User: The target is thioredoxin from a teleost fish: MVLEIEDKAAFDNALKNAGDKLVVVDFTATWCGPCQTIGPYFKLLSEKPENKNVVFLKVDVDDAQDVAALCGISCMPTFHFYKNGKKVDEFSGSNQSKLEEKINSHK

The starting nanobody, numbered sequentially like the target, is: DVQLVESGGGVVQPGGSLRLSCVASGYISSSYDSGWYRQAPGKEREKVAHINTYGDTSYADSAKGRFTISRDESKNTVYLQMNSLRPEDTAAYYCRAINKERYHYYWGQGTLVTVSS

Backbone model:
Amino acid sequence: MVLEIEDKAAFDNALKNAGDKLVVVDFTATWCGPCQTIGPYFKLLSEKPENKNVVFLKVDVDDAQDVAALCGISCMPTFHFYKNGKKVDEFSGSNQSKLEEKINSHK
Amino acid sequence: DVQLVESGGGVVQPGGSLRLSCVASGYISSSYDSGWYRQAPGKEREKVAHINTYGDTSYADSAKGRFTISRDESKNTVYLQMNSLRPEDTAAYYCRAINKERYHYYWGQGTLVTVSS
């Protein structure tokens, strides 16, 4: 299940509530074609049993502008990986294999 | 690499007009969108006007009929003509550009608009 984040308070709470679970954040926008292409795959990964202990977040940079600014987002799609409230990895671009690989390596 | 600089803000009486400008200091792309946003104190930044790479425009309900976005590509400049200004239009106004080839986006630093008697 992908949780949509609407503001900084929700973002901070999601990171806090994750405990020691990996948190993966999809920074996206409706005007971004590659974002719309990888979005369904991000959701597919969130529904896999092997990822039940991974938290999947979606941040629309237009709807949650404070979160996008806080995280320094300037291009899409961008994926951030958090553990214990701290960013441990990131990448940009619509690369499904890289997304799954990084989830597996950090979970 | 690309910097956006807004200007044209100031203090104006209700019913007045202002024209905001946003100049890009570098090349954005051959295909880009531009827009104006505003943020009043204690509120979220909201879209005011948008112009896509083909010149199609759209506006927030609060701006329709009063504000006009336009672009002069020869000057790397986007304008917001604001007419019939109201106190609730008081905000910091920000321009944004979106590179539609590589999906990068850029914000300006903002220009203040104050509408008061």

All structures and outcomes here are computed predictions, not measurements. Is predicted binding diminished in the candidate with p.Ile28Ser, p.Ser31Tyr, p.Ile98Val and p.His104Leu?

Expert: Yes, diminished. In the binder's CDR3, Ile98 originally rests against target Trp31 and His104 against target Cys75, while the two CDR1 positions make no steady contact. The candidate cannot be placed reliably on the target, and no single change can be blamed. The starting design remains the parent sequence.

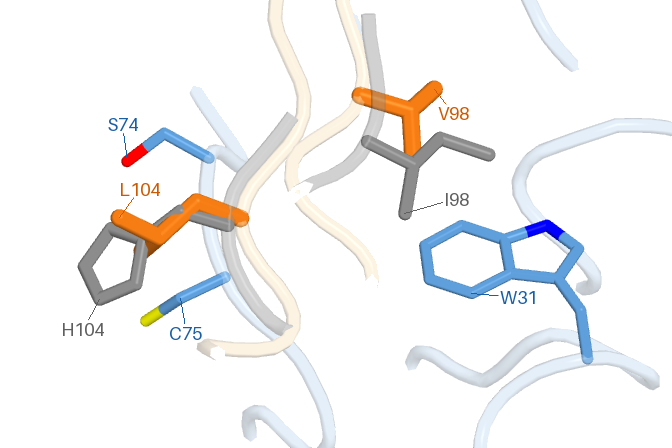
The p.His104Leu and p.Ile98Val changes near target Trp31, Ser74 and Cys75, with old side chains gray, new ones orange and target residues blue. Dashes in these pictures mark polar contacts in a single prediction; a bond that most other predictions lack is treated as absent in the text.

User: Claim: the variant with p.Ser58Thr and p.His104Pro is a better predicted binder than the parent sequence. Agree or disagree?

Expert: Agree, it is predicted to bind better. In CDR2, Ser58 has no steady contact, whereas Thr58, with its extra methyl group, meets target Trp31. In CDR3, Pro104 only grazes target Ser74 and Cys75, though proline may stiffen the loop.

The pose also shifts. Binder Tyr37 and Lys47 reach target Trp31, and binder Asp33 hydrogen-bonds to the backbone of target Gly33. Binder Arg45, Ile98 and Tyr103 lose their packing against target Gln65, Trp31 and Cys32, respectively. Better enclosure of the tryptophan may explain the gain, but neither change is isolated. Both enter the parent sequence.

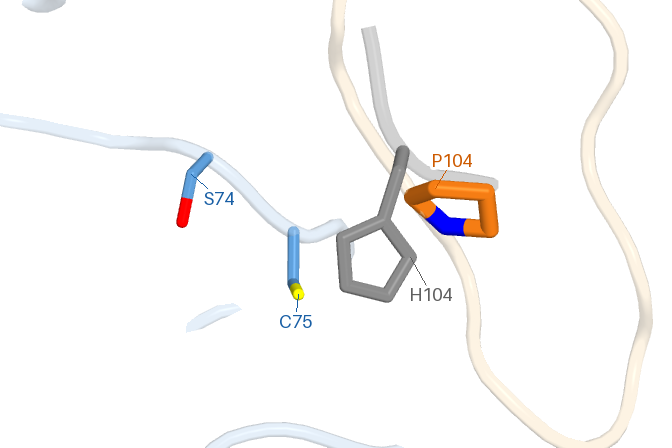
The p.His104Pro change beside target Ser74 and Cys75.

User: Do p.Tyr59Leu and p.Tyr105Leu reduce the binder's predicted affinity?

Expert: Yes, they reduce it sharply. Binder Tyr59 in CDR2 has no steady contact, but Tyr105 in CDR3 lies along the target loop from Ile73 to Met76 and shares a backbone hydrogen bond with Ser74 there. That makes position 105 the likelier cause, although the candidate has no dependable pose to inspect.

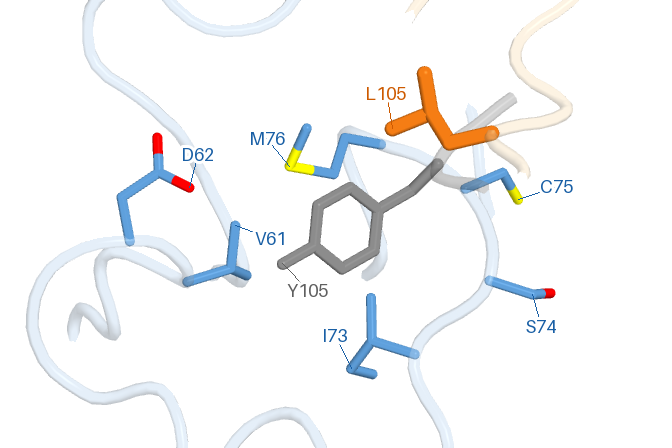
The p.Tyr105Leu change beside the target loop from Ile73 to Met76.

User: Do p.Arg96Pro, p.Arg102Asn, p.Tyr105Phe and p.Tyr106Trp, all in CDR3, leave affinity intact?

Expert: No, predicted affinity drops steeply. Binder Arg96 forms a salt bridge with target Asp62, which proline cannot make, and phenylalanine removes the hydroxyl of binder Tyr105. Binder Arg102 only brushes target Cys75, and binder Tyr106 has no steady partner. The lost charge is a plausible cause, but the changes are entangled and the new pose is uncertain.

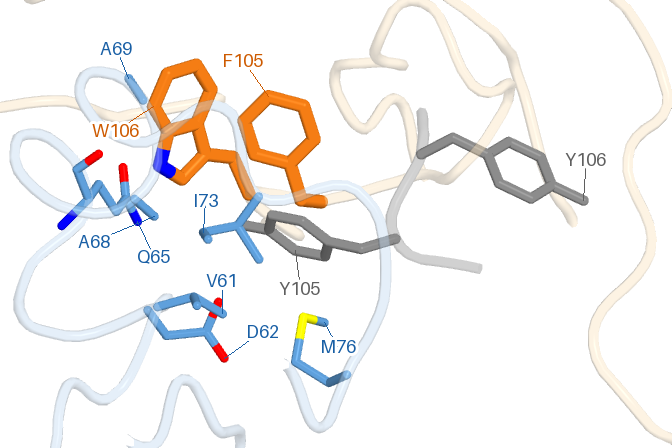
The p.Tyr105Phe and p.Tyr106Trp changes near target Val61, Gln65, Ile73 and Met76.

User: Is binding diminished in the variant with p.His50Met and p.Pro104Asn?

Expert: Yes, predicted binding is diminished. His50 in CDR2 sits against target Trp31, and binder Pro104 lightly touches target Ser74 and Cys75. No trustworthy pose emerges. Trading a flat ring for a flexible chain could loosen the packing, and losing proline could loosen the loop.

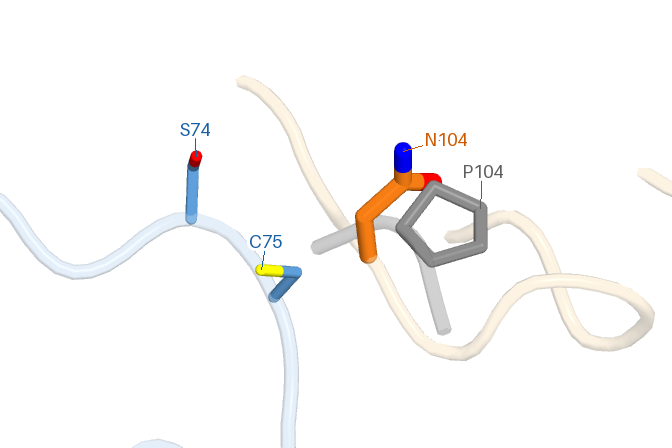
The p.Pro104Asn change next to target Ser74 and Cys75.

User: Claim: p.Tyr105Leu alone gives a better binder than the parent sequence. Agree or disagree?

Expert: Disagree; it is predicted to bind far worse, with no reliable placement. This change is therefore damaging even without p.Tyr59Leu. In this particular sequence, the smaller leucine may not replace the broad contact that tyrosine makes with target residues Ile73 to Met76.

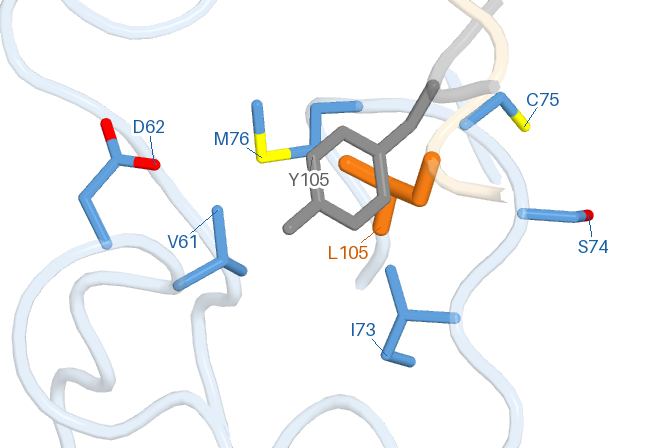
The p.Tyr105Leu change among target Val61, Asp62 and Ile73 to Met76.

User: Do p.Arg96Trp and p.Tyr105Asn reduce predicted affinity?

Expert: Yes, they reduce it. Tryptophan cannot reproduce arginine's charge pairing with target Asp62, and small, polar asparagine offers less surface than tyrosine to target Ile73 and Met76. Either could matter, and the pose is too uncertain to tell.

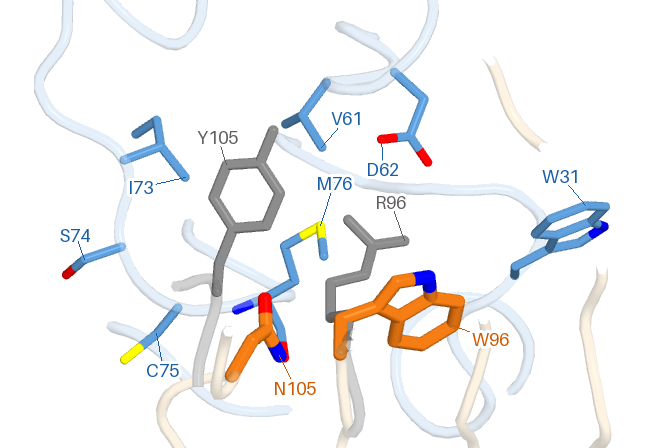
The p.Tyr105Asn and p.Arg96Trp changes laid onto the parent's pose, near target Asp62, Ile73 and Met76.

User: Does p.Lys100His leave affinity intact?

Expert: No, computed affinity drops. Lys100 in CDR3 only skims target Pro34, and the histidine variant has no well-defined pose. So faint a contact does not explain the loss.

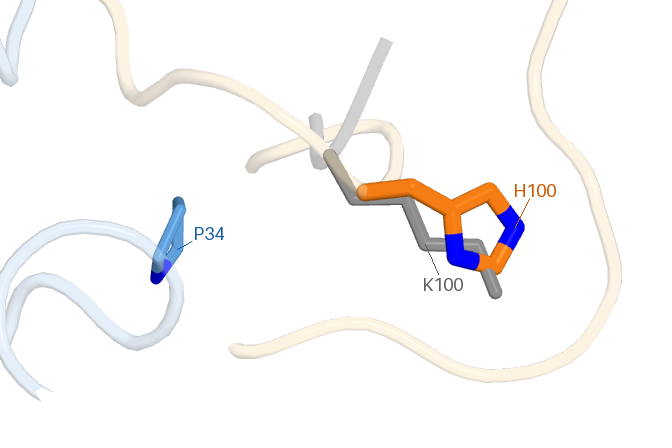
The p.Lys100His change beside target Pro34.

User: Is predicted binding diminished with p.Asp33Gln and p.Ile98Tyr?

Expert: Yes, greatly diminished. Asp33 in CDR1 hydrogen-bonds to the backbone of target Gly33, while binder Ile98 nestles against target Cys32 and Met76 in the parent sequence. Glutamine may be too long for that bond, or tyrosine too bulky for that space. Without a credible pose, both remain inferences.

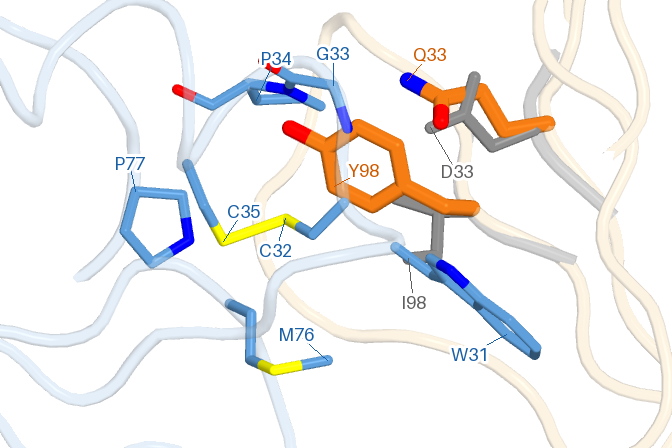
The p.Ile98Tyr and p.Asp33Gln changes laid onto the parent's pose, near target Cys32, Gly33 and Met76.

User: Claim: the p.Asn99Asp variant binds better than the parent sequence. Agree or disagree?

Expert: Disagree; it is predicted to be about equal. Neither side chain at this CDR3 position steadily touches the target. Binder Tyr103 gains a hydrogen bond to target Ser94 without a clear benefit, and the parent sequence stays as it is.

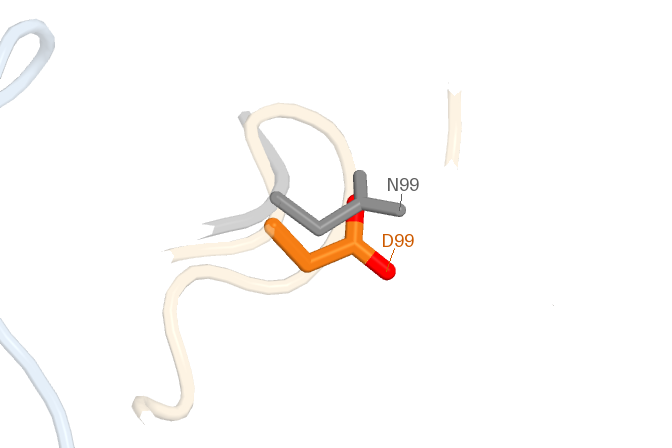
The p.Asn99Asp change, with no target residue close enough to draw.

User: Do p.Tyr103Leu and p.Tyr105Arg reduce modelled affinity?

Expert: Yes, severely. Tyr103 in CDR3 lies against target Pro34 and Gly93 and pairs its backbone with target Met76, much as binder Tyr105 does with target Ser74. Removing both rings and bringing a charge to a largely nonpolar patch may unsettle this pairing, though no convincing pose is available to show it.

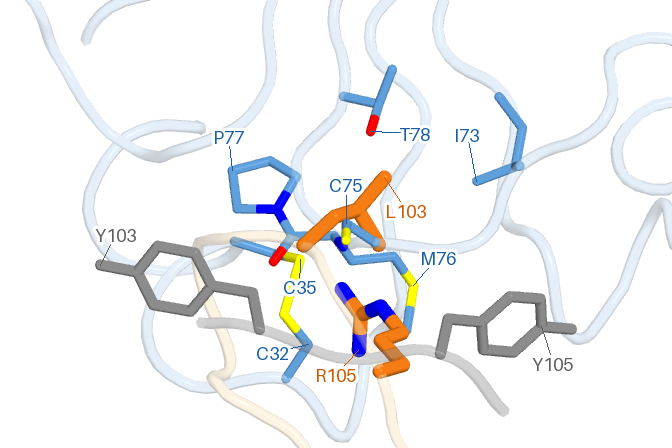
The p.Tyr103Leu and p.Tyr105Arg changes laid onto the parent's pose, near target Ile73, Cys75 and Met76.

User: Does p.Arg96Gln leave affinity intact?

Expert: No, predicted affinity falls a long way, and the binder's placement becomes uncertain. Glutamine is polar but neutral, so it cannot keep the salt bridge to target Asp62. Because this change comes alone, it is good evidence that arginine matters here, probably for its charge and reach.

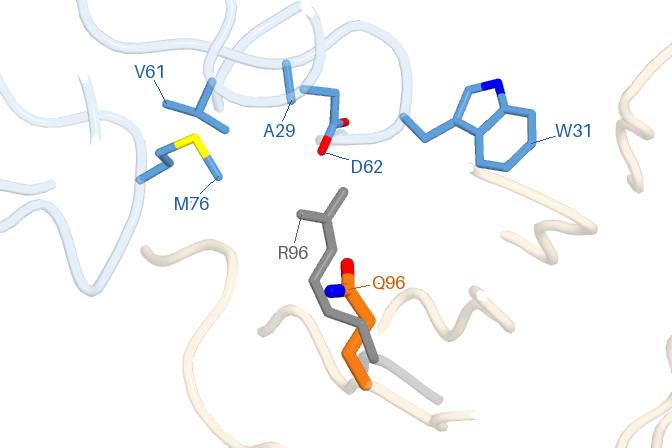
The p.Arg96Gln change near target Trp31, Val61 and Asp62.

User: Is binding diminished with p.Asp33Asn, p.Tyr103Phe, p.Pro104Arg and p.Tyr105His?

Expert: Yes, it is predicted to be far weaker. The binder loses a negative charge beside target Gly33, and three consecutive CDR3 residues change along target Ser74 to Met76. Some substitutions look conservative, but their effects cannot be separated, and the pose is unresolved.

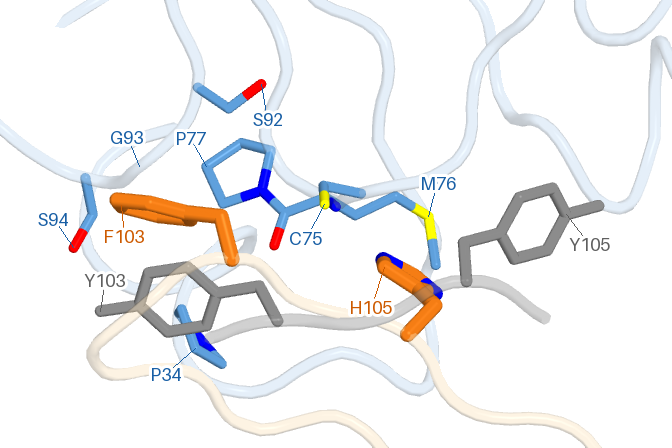
The p.Tyr103Phe and p.Tyr105His changes laid onto the parent's pose, near target Pro34, Met76 and Gly93.

User: Claim: the variant with p.Asn52Asp, p.Tyr59Leu, p.Lys100His and p.Tyr105Leu binds better than the parent sequence. Agree or disagree?

Expert: Agree, it is predicted to bind far better, and all four changes join the parent sequence. Binder His100 rests against target Pro34, which lysine only skims; a flat ring may suit proline's surface. Binder Leu105 keeps the backbone bond to target Ser74 and the packing against target Met76. Binder Tyr103 again gains a hydrogen bond to target Ser94. CDR2 positions 52 and 59 have no steady contact before or after.

Both p.Lys100His and p.Tyr105Leu are harmful alone, so their effects depend on context. Only p.Asn52Asp is new, but it is not isolated, and the contacts do not explain the reversal.

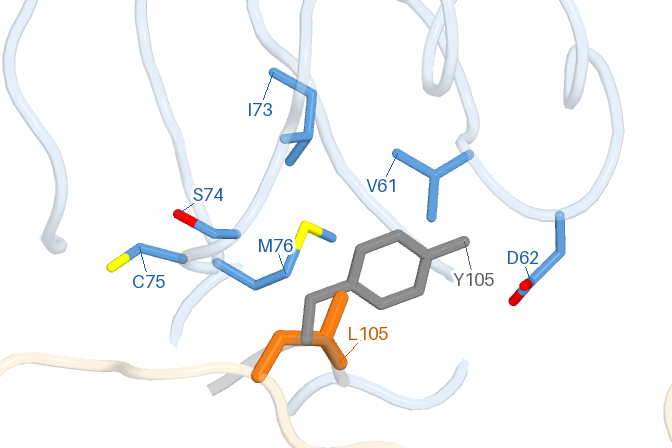
The p.Tyr105Leu change alongside target Ile73, Ser74, Cys75 and Met76.

User: Do p.His50Phe and p.Arg96Phe leave affinity intact?

Expert: No, expected affinity drops heavily, and no reliable pose remains. Binder position 50, which faces target Trp31, stays aromatic, but phenylalanine at binder position 96 cannot form a salt bridge with target Asp62. That fits the earlier losses on replacing this arginine, although p.His50Phe may contribute.

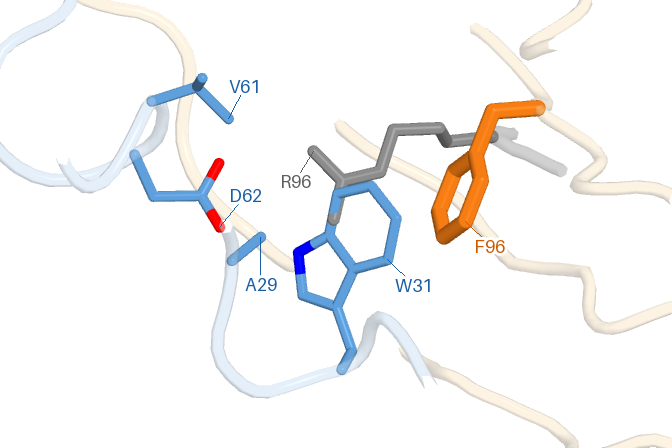
The p.Arg96Phe change near target Trp31, Val61 and Asp62.

User: Is binding diminished when p.Asn99Asp is made in the current parent sequence?

Expert: No; predicted binding is enhanced, and the change is carried forward. Binder position 99 still has no steady target contact, so direct interactions do not explain the gain. An effect on loop shape or charge balance could depend on neighbors such as binder His100, which would fit the neutral result earlier.

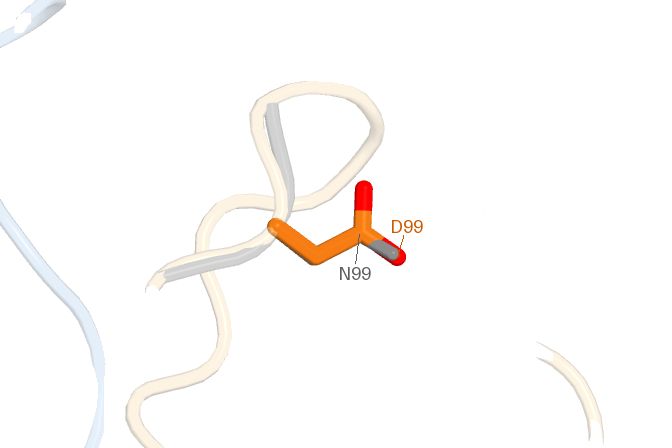
The p.Asn99Asp change, with no target residue within drawing range.

User: Claim: the variant with p.His100Lys and p.Leu105Gln is a better binder than the parent sequence. Agree or disagree?

Expert: Disagree; modelled binding is far worse, and the pose is doubtful. The binder gives up the ring against target Pro34 and swaps a hydrophobic side chain for a polar one beside target Met76. Poorer packing at either site could be responsible.

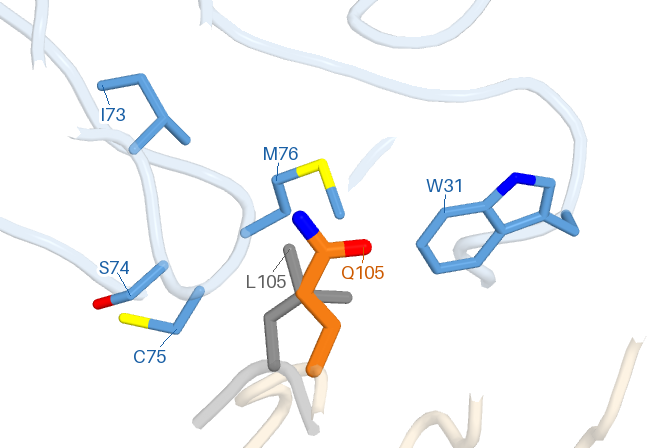
The p.Leu105Gln change near target Trp31, Ser74 and Met76.

User: Do p.Tyr103Lys and p.Leu105Arg reduce predicted affinity?

Expert: Yes, by a large margin. Binder Tyr103 covers target Pro34 and Gly93, and binder Leu105 meets target Ser74 and Met76. Long, positively charged side chains probably suit these uncharged surfaces poorly, though the candidate cannot be positioned with confidence.

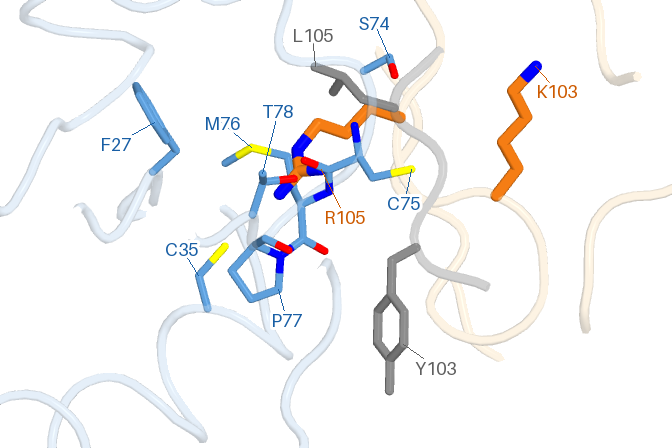
The p.Tyr103Lys and p.Leu105Arg changes laid onto the parent's pose, near target Ser74, Cys75 and Met76.

User: Do p.Leu59Tyr, p.His100Lys, p.Pro104Ser and p.Leu105Gln reduce the binder's affinity?

Expert: Yes, predicted affinity is much lower. The binder adopts a different pose, with Lys100 against target Trp31 rather than Pro34. Binder Gln105 keeps the backbone bond to target Ser74, touches target Val61 and hydrogen-bonds to the backbone of target Ile73. Binder Ser104 makes only glancing contacts, and binder Tyr59 no steady ones. The new interactions apparently do not repay the loss of the old arrangement.

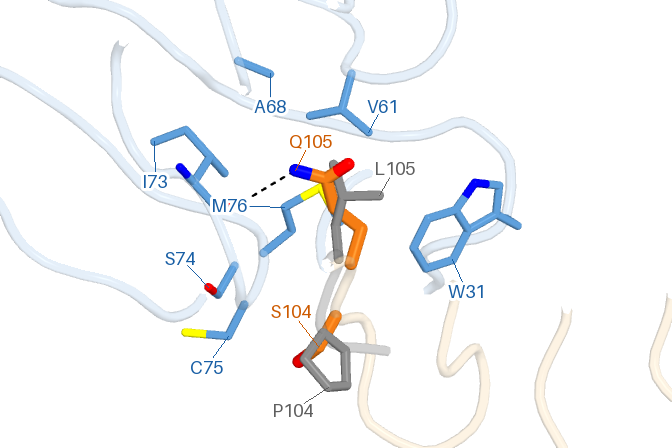
The p.Leu105Gln and p.Pro104Ser changes, with the old binder laid onto the new pose, near target Trp31, Val61, Ile73 and Ser74.

User: Which design is best overall?

Expert: The best carries p.Asn52Asp, p.Ser58Thr, p.Tyr59Leu, p.Asn99Asp, p.Lys100His, p.His104Pro and p.Tyr105Leu. It is predicted to bind far better than the starting design, with a confidently modelled interface.

Its sequence is: DVQLVESGGGVVQPGGSLRLSCVASGYISSSYDSGWYRQAPGKEREKVAHIDTYGDTTLADSAKGRFTISRDESKNTVYLQMNSLRPEDTAAYYCRAIDHERYPLYWGQGTLVTVSS

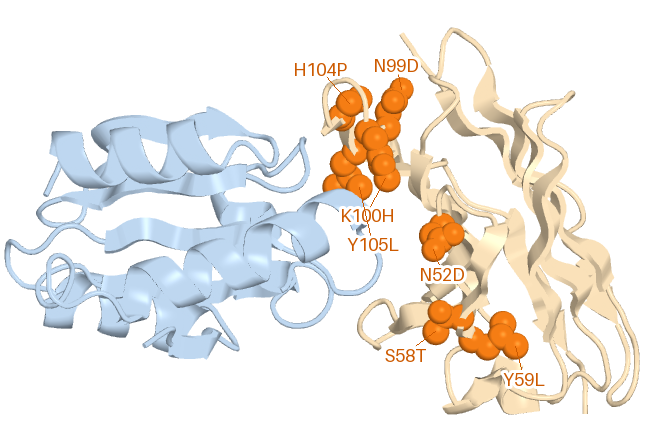
The whole final complex, with the target pale blue, the binder pale orange and side chains that differ from the start as orange spheres.

User: What does this target want from a binder?

Expert: The predictions favor surrounding target Trp31 with binder Tyr37, Lys47, His50 and Thr58, and pairing target Asp62 with binder Arg96. Binder Asp33 supplies a short polar link to the backbone of target Gly33, hydrophobic binder Ile98 meets target Cys32 and Met76, and framework Arg45 engages target Gln65.

They also favor a CDR3 whose backbone bonds to target Met76 and Ser74 through positions 103 and 105. Binder Tyr103 and His100 present rings to target Pro34, Pro104 may brace the binder's loop, and binder position 105 prefers a substantial, largely nonpolar side chain. The binder's His100 and Leu105 are favored as a set with its Asp52 and Leu59, and its Asp99 helps once that set is present.

The predictions argue against replacing binder Arg96, and, on evidence from combined changes, against charge at binder positions 103 and 105 or a polar amide at 105.